The target was a bacterial VOC domain-containing protein.

Target sequence: MIHAIDHTAISVPDMEEAIDFYTKVLGFEIESESGWPKGAKRVDQLVGLEDSASKVVMLKLGETRIELFQYVSPTPNERDPDFRVCDHGITHFCLRVTGIKDEYARLATAGVQFNGPPVDVGTSICVYGRDPFGNVIELKQPKG

Starting nanobody, numbered sequentially like the target: EVQLVESGGGLVQAGGSLRLSCVASGITIRFAKLAWYRQPPGNERDWVATIWGKKITSADSVKGRFTVSRDNAKNTLYLQMNSLEPEDTATYYCWDKARDIWGQGTLVTVSS

This is the structural model for those sequences.
């Protein structure tokens, strides 16, 4: 029986930069740090790679988790940091917020690239931005 | 309010070097997407280089000669220009893409 989404995973080019952004700017906390070296055949089978090696950090904010990977092997291909949210694939994740105007201003001052100011879409107020690697993050303030 | 202020332009002989600075205020540049552009006299602005996080990309015409760097403590973006040619003569601008904010520019003149 499936119960919930447990986490979203992000492959990042620089773990130190990713941790600093997700903890210091977004407010996530480190739940665990781990990883594996080359030769871990059980992990290779699990992730579907050959001779893999990665650093791993699990981040938590409330009930949600984001898992960060920095693969040492195999060498990752770069994803287009300007990919469009209309293109097929997982496009973004969403952070539920209160005080969305203040959060937008704070994150914009911290250098987050937003498409524009928050927009009232009826049931909520929303805005789309990107982390320093181009991954799309939505902020959402529900109405009521 | 976000402001970008370029400096370091001037007159230099062909083959010489200059280091341009772009000091930012009202925004922390560490995670920002910033770019260098240049406008040759009588021409449109041309892209030179972009920095976002630790990722740097640059135009083919300046690869190997121009280097982009950043000092987070000083909130300053740099453009180190080496092996300058007369064709590099332009007003150089830094740009914050997300806010569509340009600096005032700094003039670089390369004489032969």
């Amino acid at each position: 029986m499936i119960h919930a989404i447990d986490h979203t995973a992000i492959s990042v080019p620089d773990m130190e930069e990713a941790i600093d952004f997700y903890t210091k700017v977004l407010g996530f906390e480190i739940e665990s740090e781990s990883g594996w070296p080359k030769g871990a055949k059980r992990v290779d089978q699990l992730v579907g790679l050959e001779d893999s090696a990665s650093k791993v950090v699990m981040l938590k904010l409330g009930e949600t988790r984001i898992e960060l990977f920095q693969y040492v092997s195999p060498t990752p291909n770069e994803r287009d940091p300007d990919f469009r949210v209309c293109d097929h694939g997982i496009t973004h994740f969403c952070l539920r917020v209160t005080g969305i105007k203040d959060e937008y201003a704070r994150l914009a001052t911290a250098g987050v690239q937003f498409n524009g100011p928050p927009v009232d879409v009826g049931t909520s107020i929303c805005v789309y931005g990107r982390d320093p690697f181009g991954n799309v993050i939505e902020l959402k303030q529900p109405k009521g | 309010e976000v402001q970008l202020v370029e400096s370091g332009g001037g007159l230099v002989q062909a083959g010489g070097s200059l280091r341009l600075s772009c000091v930012a205020s009202g925004i922390t540049i560490r995670f920002a997407k910033l770019a260098w552009y240049r406008q040759p006299p009588g021409n449109e602005r041309d892209w030179v280089a972009t920095i976002w996080g630790k990722k740097i990309t640059s135009a083919d015409s300046v690869k190997g000669r121009f280097t982009v760097s950043r000092d987070n403590a000083k909130n300053t973006l740099y453009l180190q220009m080496n092996s300058l040619e007369p064709e590099d003569t332009a007003t150089y601008y830094c740009w914050d893409k997300a806010r569509d904010i340009w600096g005032q520019g700094t003039l670089v003149t390369v004489s032969s």

All structures and binding effects described here were computed, and none was measured.

## Trial 1: CDR2 and CDR3

The nanobody received G53A and K54R in CDR2, and K97N and R99T in CDR3. Gly53 had grazed the target's Pro132, Lys54 had paired with Asp14 and packed against Glu17, Lys97 had brushed Asp82 and Gln113, and Arg99 had hydrogen-bonded to the backbone of Ala108 and Val112.

Predicted binding was improved, and this variant became the current lead. Ala53 packed against Pro81 and Phe133, while Arg54 formed a salt bridge with Glu17 and lay against Pro13 and Phe133. Asn97 hydrogen-bonded to Gln113. These gains may have outweighed Thr99's faint contact and the lost bridge between the binder's Lys33 and Asp82, though no edit could be credited alone.

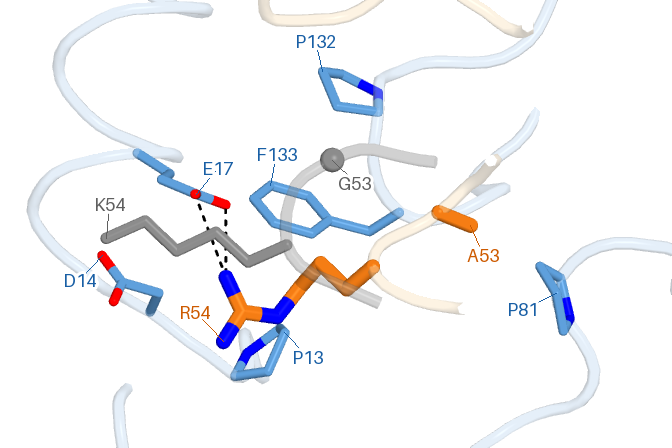
K54R and G53A, with old side chains in gray, new ones in orange, and target residues including Glu17, Pro81 and Phe133 in blue. These views use one predicted model apiece and draw its polar contacts as dashes; the text follows the consensus of the predictions, so the two can differ.

## Trial 2: Aromatic exchanges

I27V, F31Y and K33R in CDR1 accompanied W52F. Ile27 had rested on the target's Thr109, Phe31 on Phe21, Val25 and Pro132, Lys33 on Gln113, and Trp52 on Gln113 and Pro132.

The variant was far inferior by the score. Tyr31 gained a hydrogen bond to Asp20, and Phe52 still packed on Gln113, but Val27 scarcely reached the target. Arg33 paired with Asp82 while approaching the like-charged Arg130. Looser packing at position 27 or that repulsion may have contributed.

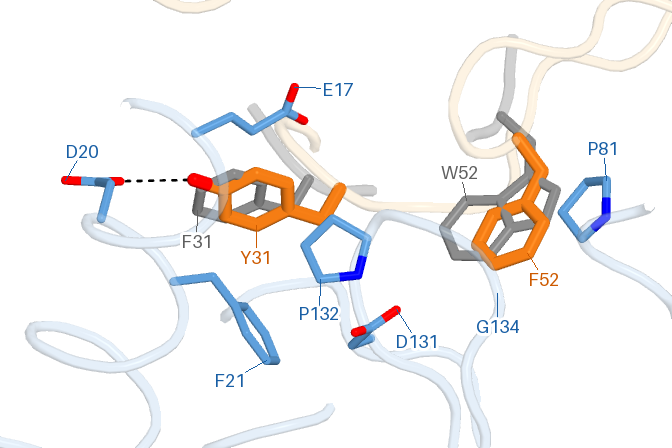
F31Y and W52F beside target residues including Asp20, Phe21, Pro81 and Pro132.

## Trial 3: Rings and charges

R30K, F31T, K33Y and W52R altered the binder's Arg30, which had formed a salt bridge with Asp20, together with Phe31 on its hydrophobic patch and Lys33 and Trp52 against Gln113.

The combination was predicted to be strongly deleterious, and no reliable pose emerged. Small, polar threonine and charged arginine were probably poor substitutes for rings lying on Pro132.

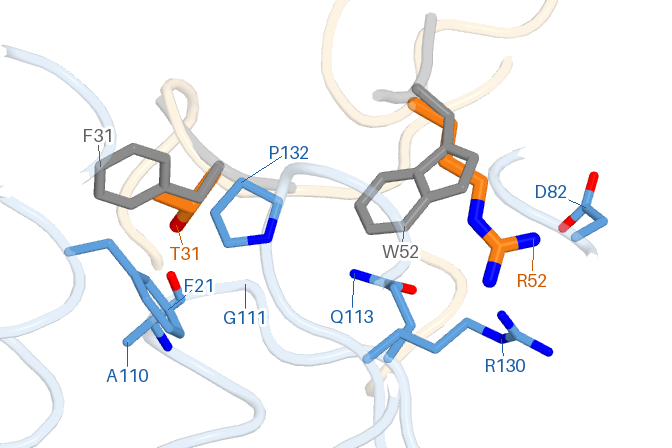
W52R and F31T, overlaid on the earlier pose near target Phe21, Arg130 and Pro132.

## Trial 4: Across the loops

The edits were T28F, K55N, N97Q and A98L. Thr28 had made a backbone hydrogen bond with the target's Thr109, and Lys55 a salt bridge with Glu78. Asn97 and Ala98 had hydrogen-bonded to Gln113, with Ala98 also packing on Ala108.

This set was expected to reduce affinity sharply, and the binder could not be placed with confidence. Removing Lys55's charge or enlarging the CDR3 side chains may have disturbed the fit.

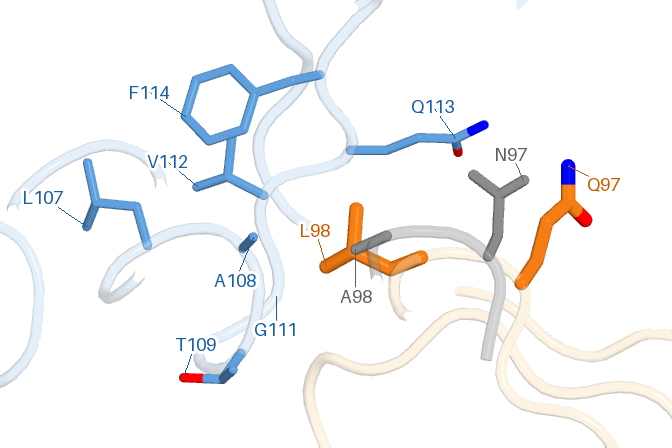
A98L and N97Q near target Ala108, Thr109 and Gln113.

## Trial 5: Aliphatic side chains

G26D came with I27L, F31L and K55I. Gly26 had skimmed the target's Thr109 and Ile27 had packed on it, while Phe31 had covered Phe21, Val25 and Pro132, and Lys55 had paired with Glu78.

The variant underperformed badly in silico, leaving its pose uncertain. Leucine preserved hydrophobicity at position 31, but perhaps the patch needed a flat ring. Isoleucine at position 55 could not form a salt bridge.

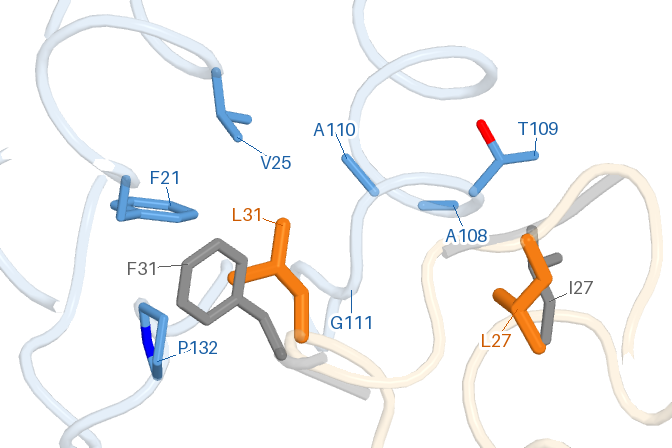
F31L and I27L, superimposed on the earlier pose near target Phe21, Thr109 and Pro132.

## Trial 6: Aspartates in CDR1

G26D returned, now with F31D, A32S and A98I. Besides Gly26 near Thr109 and Phe31 on its patch, these replaced Ala32, which had grazed the target's Gly111 and Gln113, and Ala98, which had contacted Ala108 and Gln113.

Predicted binding was greatly reduced, with no dependable pose. An aspartate at position 31 would bring negative charge to a nonpolar surface flanked by the acidic Glu17 and Asp20, a likely mismatch.

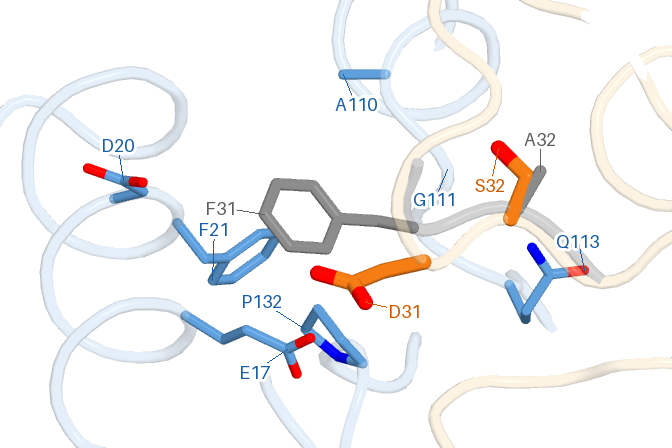
F31D and A32S, laid over the earlier pose near target Glu17, Asp20, Phe21 and Gly111.

## Trial 7: The periphery

T28D, I29V, I56L and D100N were made together. Of the old residues, only Thr28 had steadily contacted the target, through its backbone bond with Thr109.

The variant outperformed the current lead in silico and replaced it. None of the new residues made a steady contact. Elsewhere, the binder's Arg30 and Phe31 gained packing on Glu17 and Lys55 paired with Asp80, while Phe31 left Val25 and Arg54 left Phe133. The effect may have been indirect, through loop shape, but the contacts did not establish a cause.

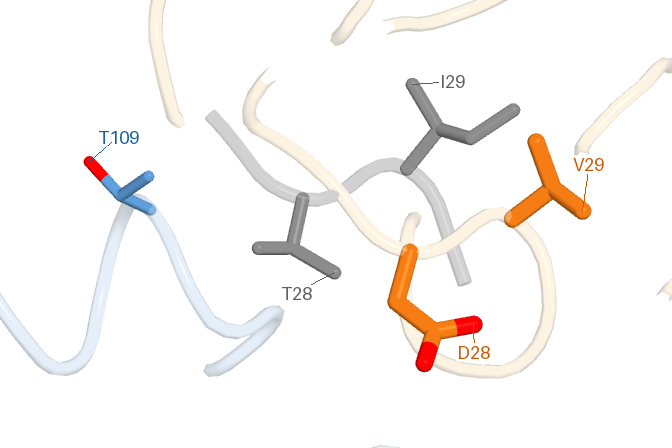
T28D and I29V near target Thr109.

## Trial 8: Larger side chains

I27Y, K55R, N97L and T99I came next. Ile27 and Thr99 had packed on the target's Thr109, Lys55 had paired with Asp80 and leaned on Pro81, and Asn97 had hydrogen-bonded to Gln113.

By the score, the result was markedly inferior. Tyr27 and Ile99 still packed on Thr109, but Arg55 kept only the Pro81 contact, and Leu97 hardly met Gln113. The missing polar interactions probably mattered, and retaining positive charge had not preserved the salt bridge.

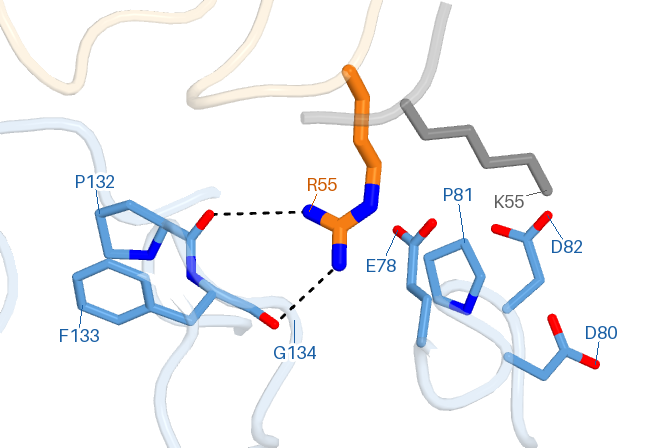
K55R near target Glu78, Asp80, Pro81 and Asp82.

## Trial 9: Smaller hydrophobic residues

F31I and W52F were combined with K55I and A98N. In the current lead, Phe31 had contacted the target's Glu17, Phe21 and Pro132, Trp52 had contacted Pro81 and Gln113, Lys55 had bridged to Asp80, and Ala98 had rested on Ala108.

A large loss of affinity was expected, and the binding mode was unresolved. Reduced aromatic surface and the loss of Lys55's charge were plausible causes.

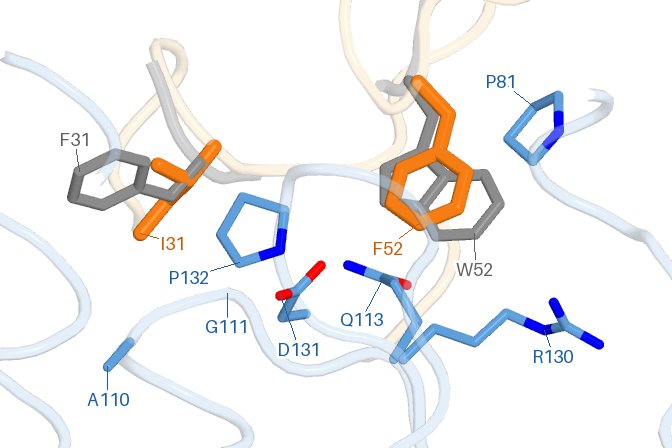
W52F and F31I near target Pro81, Gln113 and Pro132.

## Trial 10: Moving the tryptophan

F31W, K33E, W52L and T99Q replaced Phe31 against the target's Phe21 and Pro132, Lys33 and Trp52 against Gln113, and Thr99 against Thr109.

Together they were predicted to be highly deleterious, and no convincing complex formed. Tryptophan may have fitted position 31 poorly, while leucine offered less packing surface at position 52.

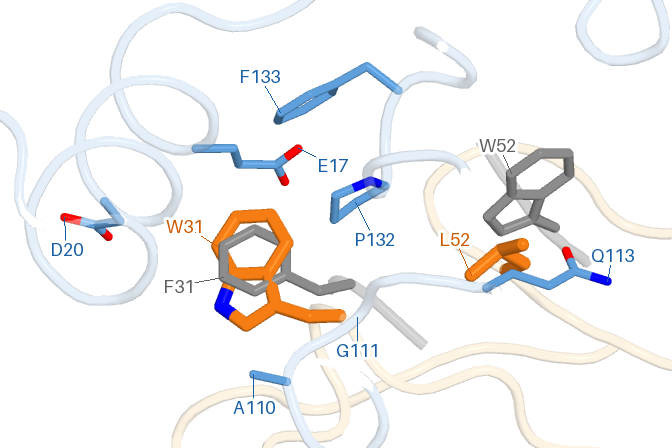
F31W and W52L near target Glu17, Gln113 and Pro132.

## Trial 11: Glycines and CDR2

The edits were R30G, W52R, A53G and K55S. Arg30 and Lys55 had paired with the target's Asp20 and Asp80, respectively. Trp52 and Ala53 had shared Pro81, with Ala53 also reaching Phe133.

Predicted binding fell steeply, and the pose became unreliable. Glycine and serine could not sustain the salt bridges, so electrostatic and packing losses probably compounded.

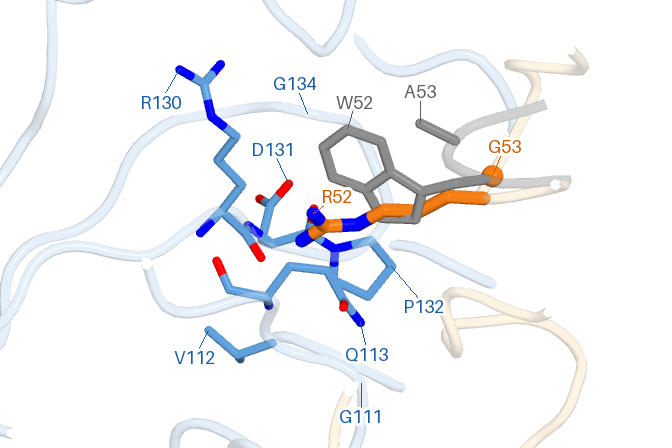
W52R and A53G, placed on the earlier pose near target Gln113, Arg130 and Pro132.

## Trial 12: Reversions

V29I, A53G, R54K and L56I restored starting residues. Val29 and Leu56 had made no steady contact. Ala53 had packed on the target's Pro81 and Phe133, and Arg54 had lain against Pro13 while pairing with Asp14 and Glu17.

The reverted design was much inferior by the score. Gly53 merely brushed Pro132, and Lys54 kept Pro13 without the salt bridges. The binder's Lys55 also lost Asp80, and Asn97 its bond to Gln113. Together with Trial 1, this suggested that alanine's methyl and arginine's broad guanidinium group helped seat CDR2, though their roles were not separated.

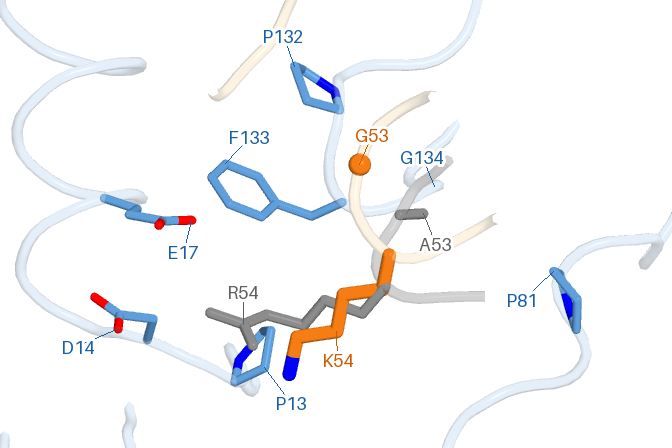
A53G and R54K near target Asp14, Glu17, Pro81 and Phe133.

## Trial 13: The arginines

R30I, A32E, R54G and A98T replaced the arginines facing the target's Asp14, Glu17 and Asp20, along with Ala32 near Gly111 and Ala98 against Ala108.

The variant underperformed severely in silico and adopted a different pose. Ile30 packed on the target's Pro37 and Ala40, Thr98 bonded to the backbone of Glu33, and Glu32 and Gly54 made only glancing contacts. Removing the arginines while adding an acid probably weakened attraction to the original acidic patch.

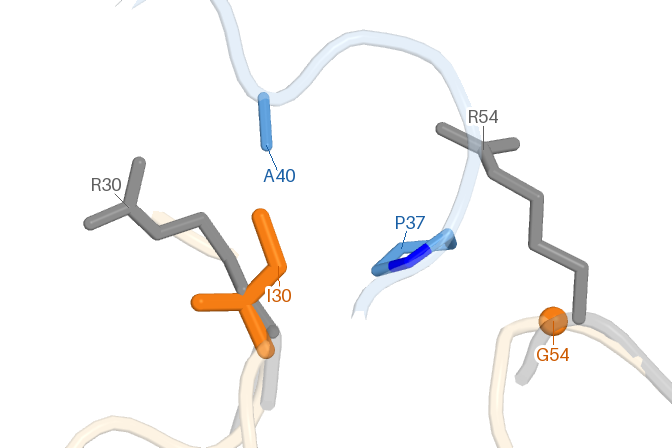
R30I and R54G near target Pro37 and Ala40, with the old binder laid onto the new pose.

## Trial 14: Tyrosines

K33Y, A53L, R54Y and N97T changed Lys33 and Asn97 at the target's Gln113, Ala53 against Pro81 and Phe133, and Arg54 between Asp14 and Glu17.

These edits were expected to reduce affinity substantially, and no trustworthy pose was found. Tyrosine lacked Arg54's charge, and leucine may have overfilled the space that suited alanine.

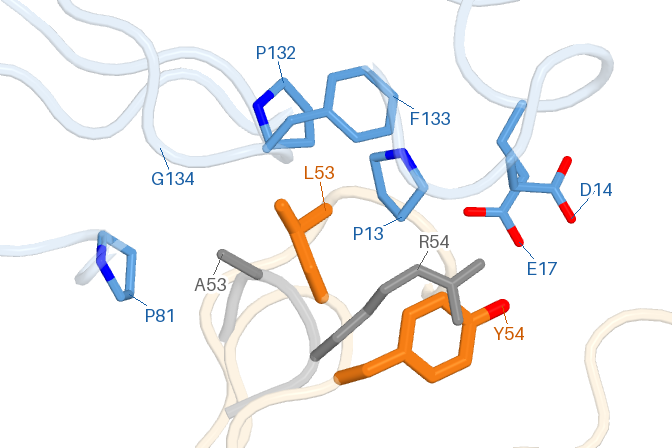
R54Y and A53L, overlaid on the earlier pose near target Asp14, Glu17, Pro81 and Phe133.

## Trial 15: Around Gln113

I27V, K33R, W52Y and N97A replaced Ile27, which had packed on the target's Thr109, and Lys33, Trp52 and Asn97, which had all contacted Gln113.

Predicted binding was considerably reduced. Arg33 and Tyr52 stayed against Gln113, and Tyr52 exchanged Pro81 for Arg130 and a hydrogen bond to the backbone of Asp131. However, Val27 and Ala97 made only slight contact, and the binder's Lys55 lost Asp80. The new bond apparently could not compensate.

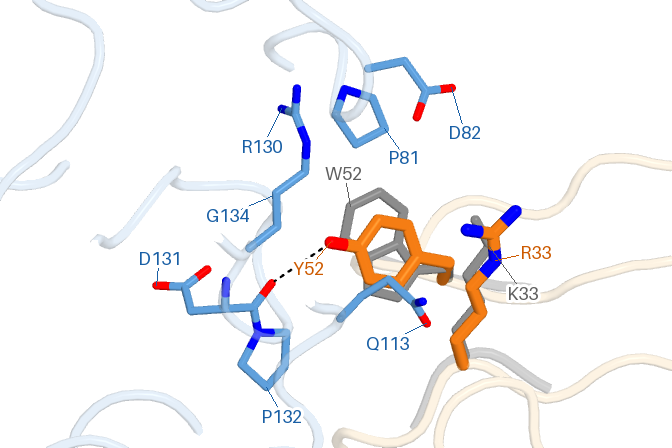
W52Y and K33R near target Pro81, Gln113, Arg130 and Asp131.

## What the predictions favor

The best design came from Trial 7 and carried T28D, I29V, G53A, K54R, I56L, K97N, R99T and D100N. It was far superior to the start by the score, with a confidently predicted interface.

Final sequence: EVQLVESGGGLVQAGGSLRLSCVASGIDVRFAKLAWYRQPPGNERDWVATIWARKLTSADSVKGRFTVSRDNAKNTLYLQMNSLEPEDTATYYCWDNATNIWGQGTLVTVSS

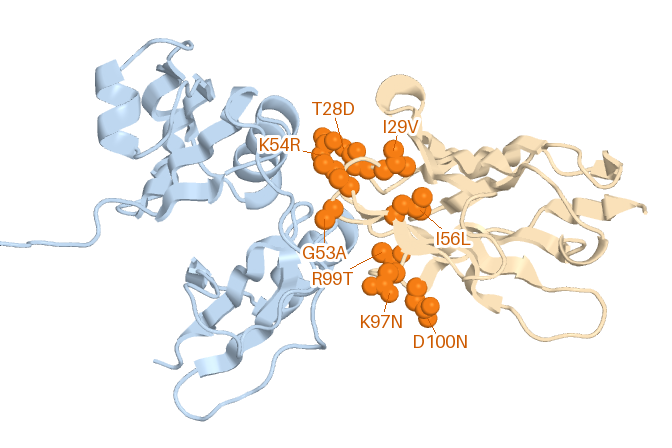
The final complex, with the target in pale blue, the binder in pale orange and side chains differing from the start as orange spheres.

The predictions favor positive binder residues facing the target's acids: Arg30 at Asp20, Arg54 at Asp14 and Glu17, framework Arg70 at Glu17, and Lys55 at Asp80. They favor aromatic packing from Phe31 on Phe21 and Pro132 and from Trp52 on Pro81 and Gln113, with a small Ala53 against Pro81 and Phe133. Lys33 and a hydrogen-bonding Asn97 suit Gln113, while Ile27, Ala98 and Thr99 supply modest packing on Ala108 and Thr109.

The predictions argue against removing those charges, enlarging Ala53 or Ala98, or replacing Phe31 or Trp52, even with other aromatics. Because edits always came in groups, each individual preference remains an inference.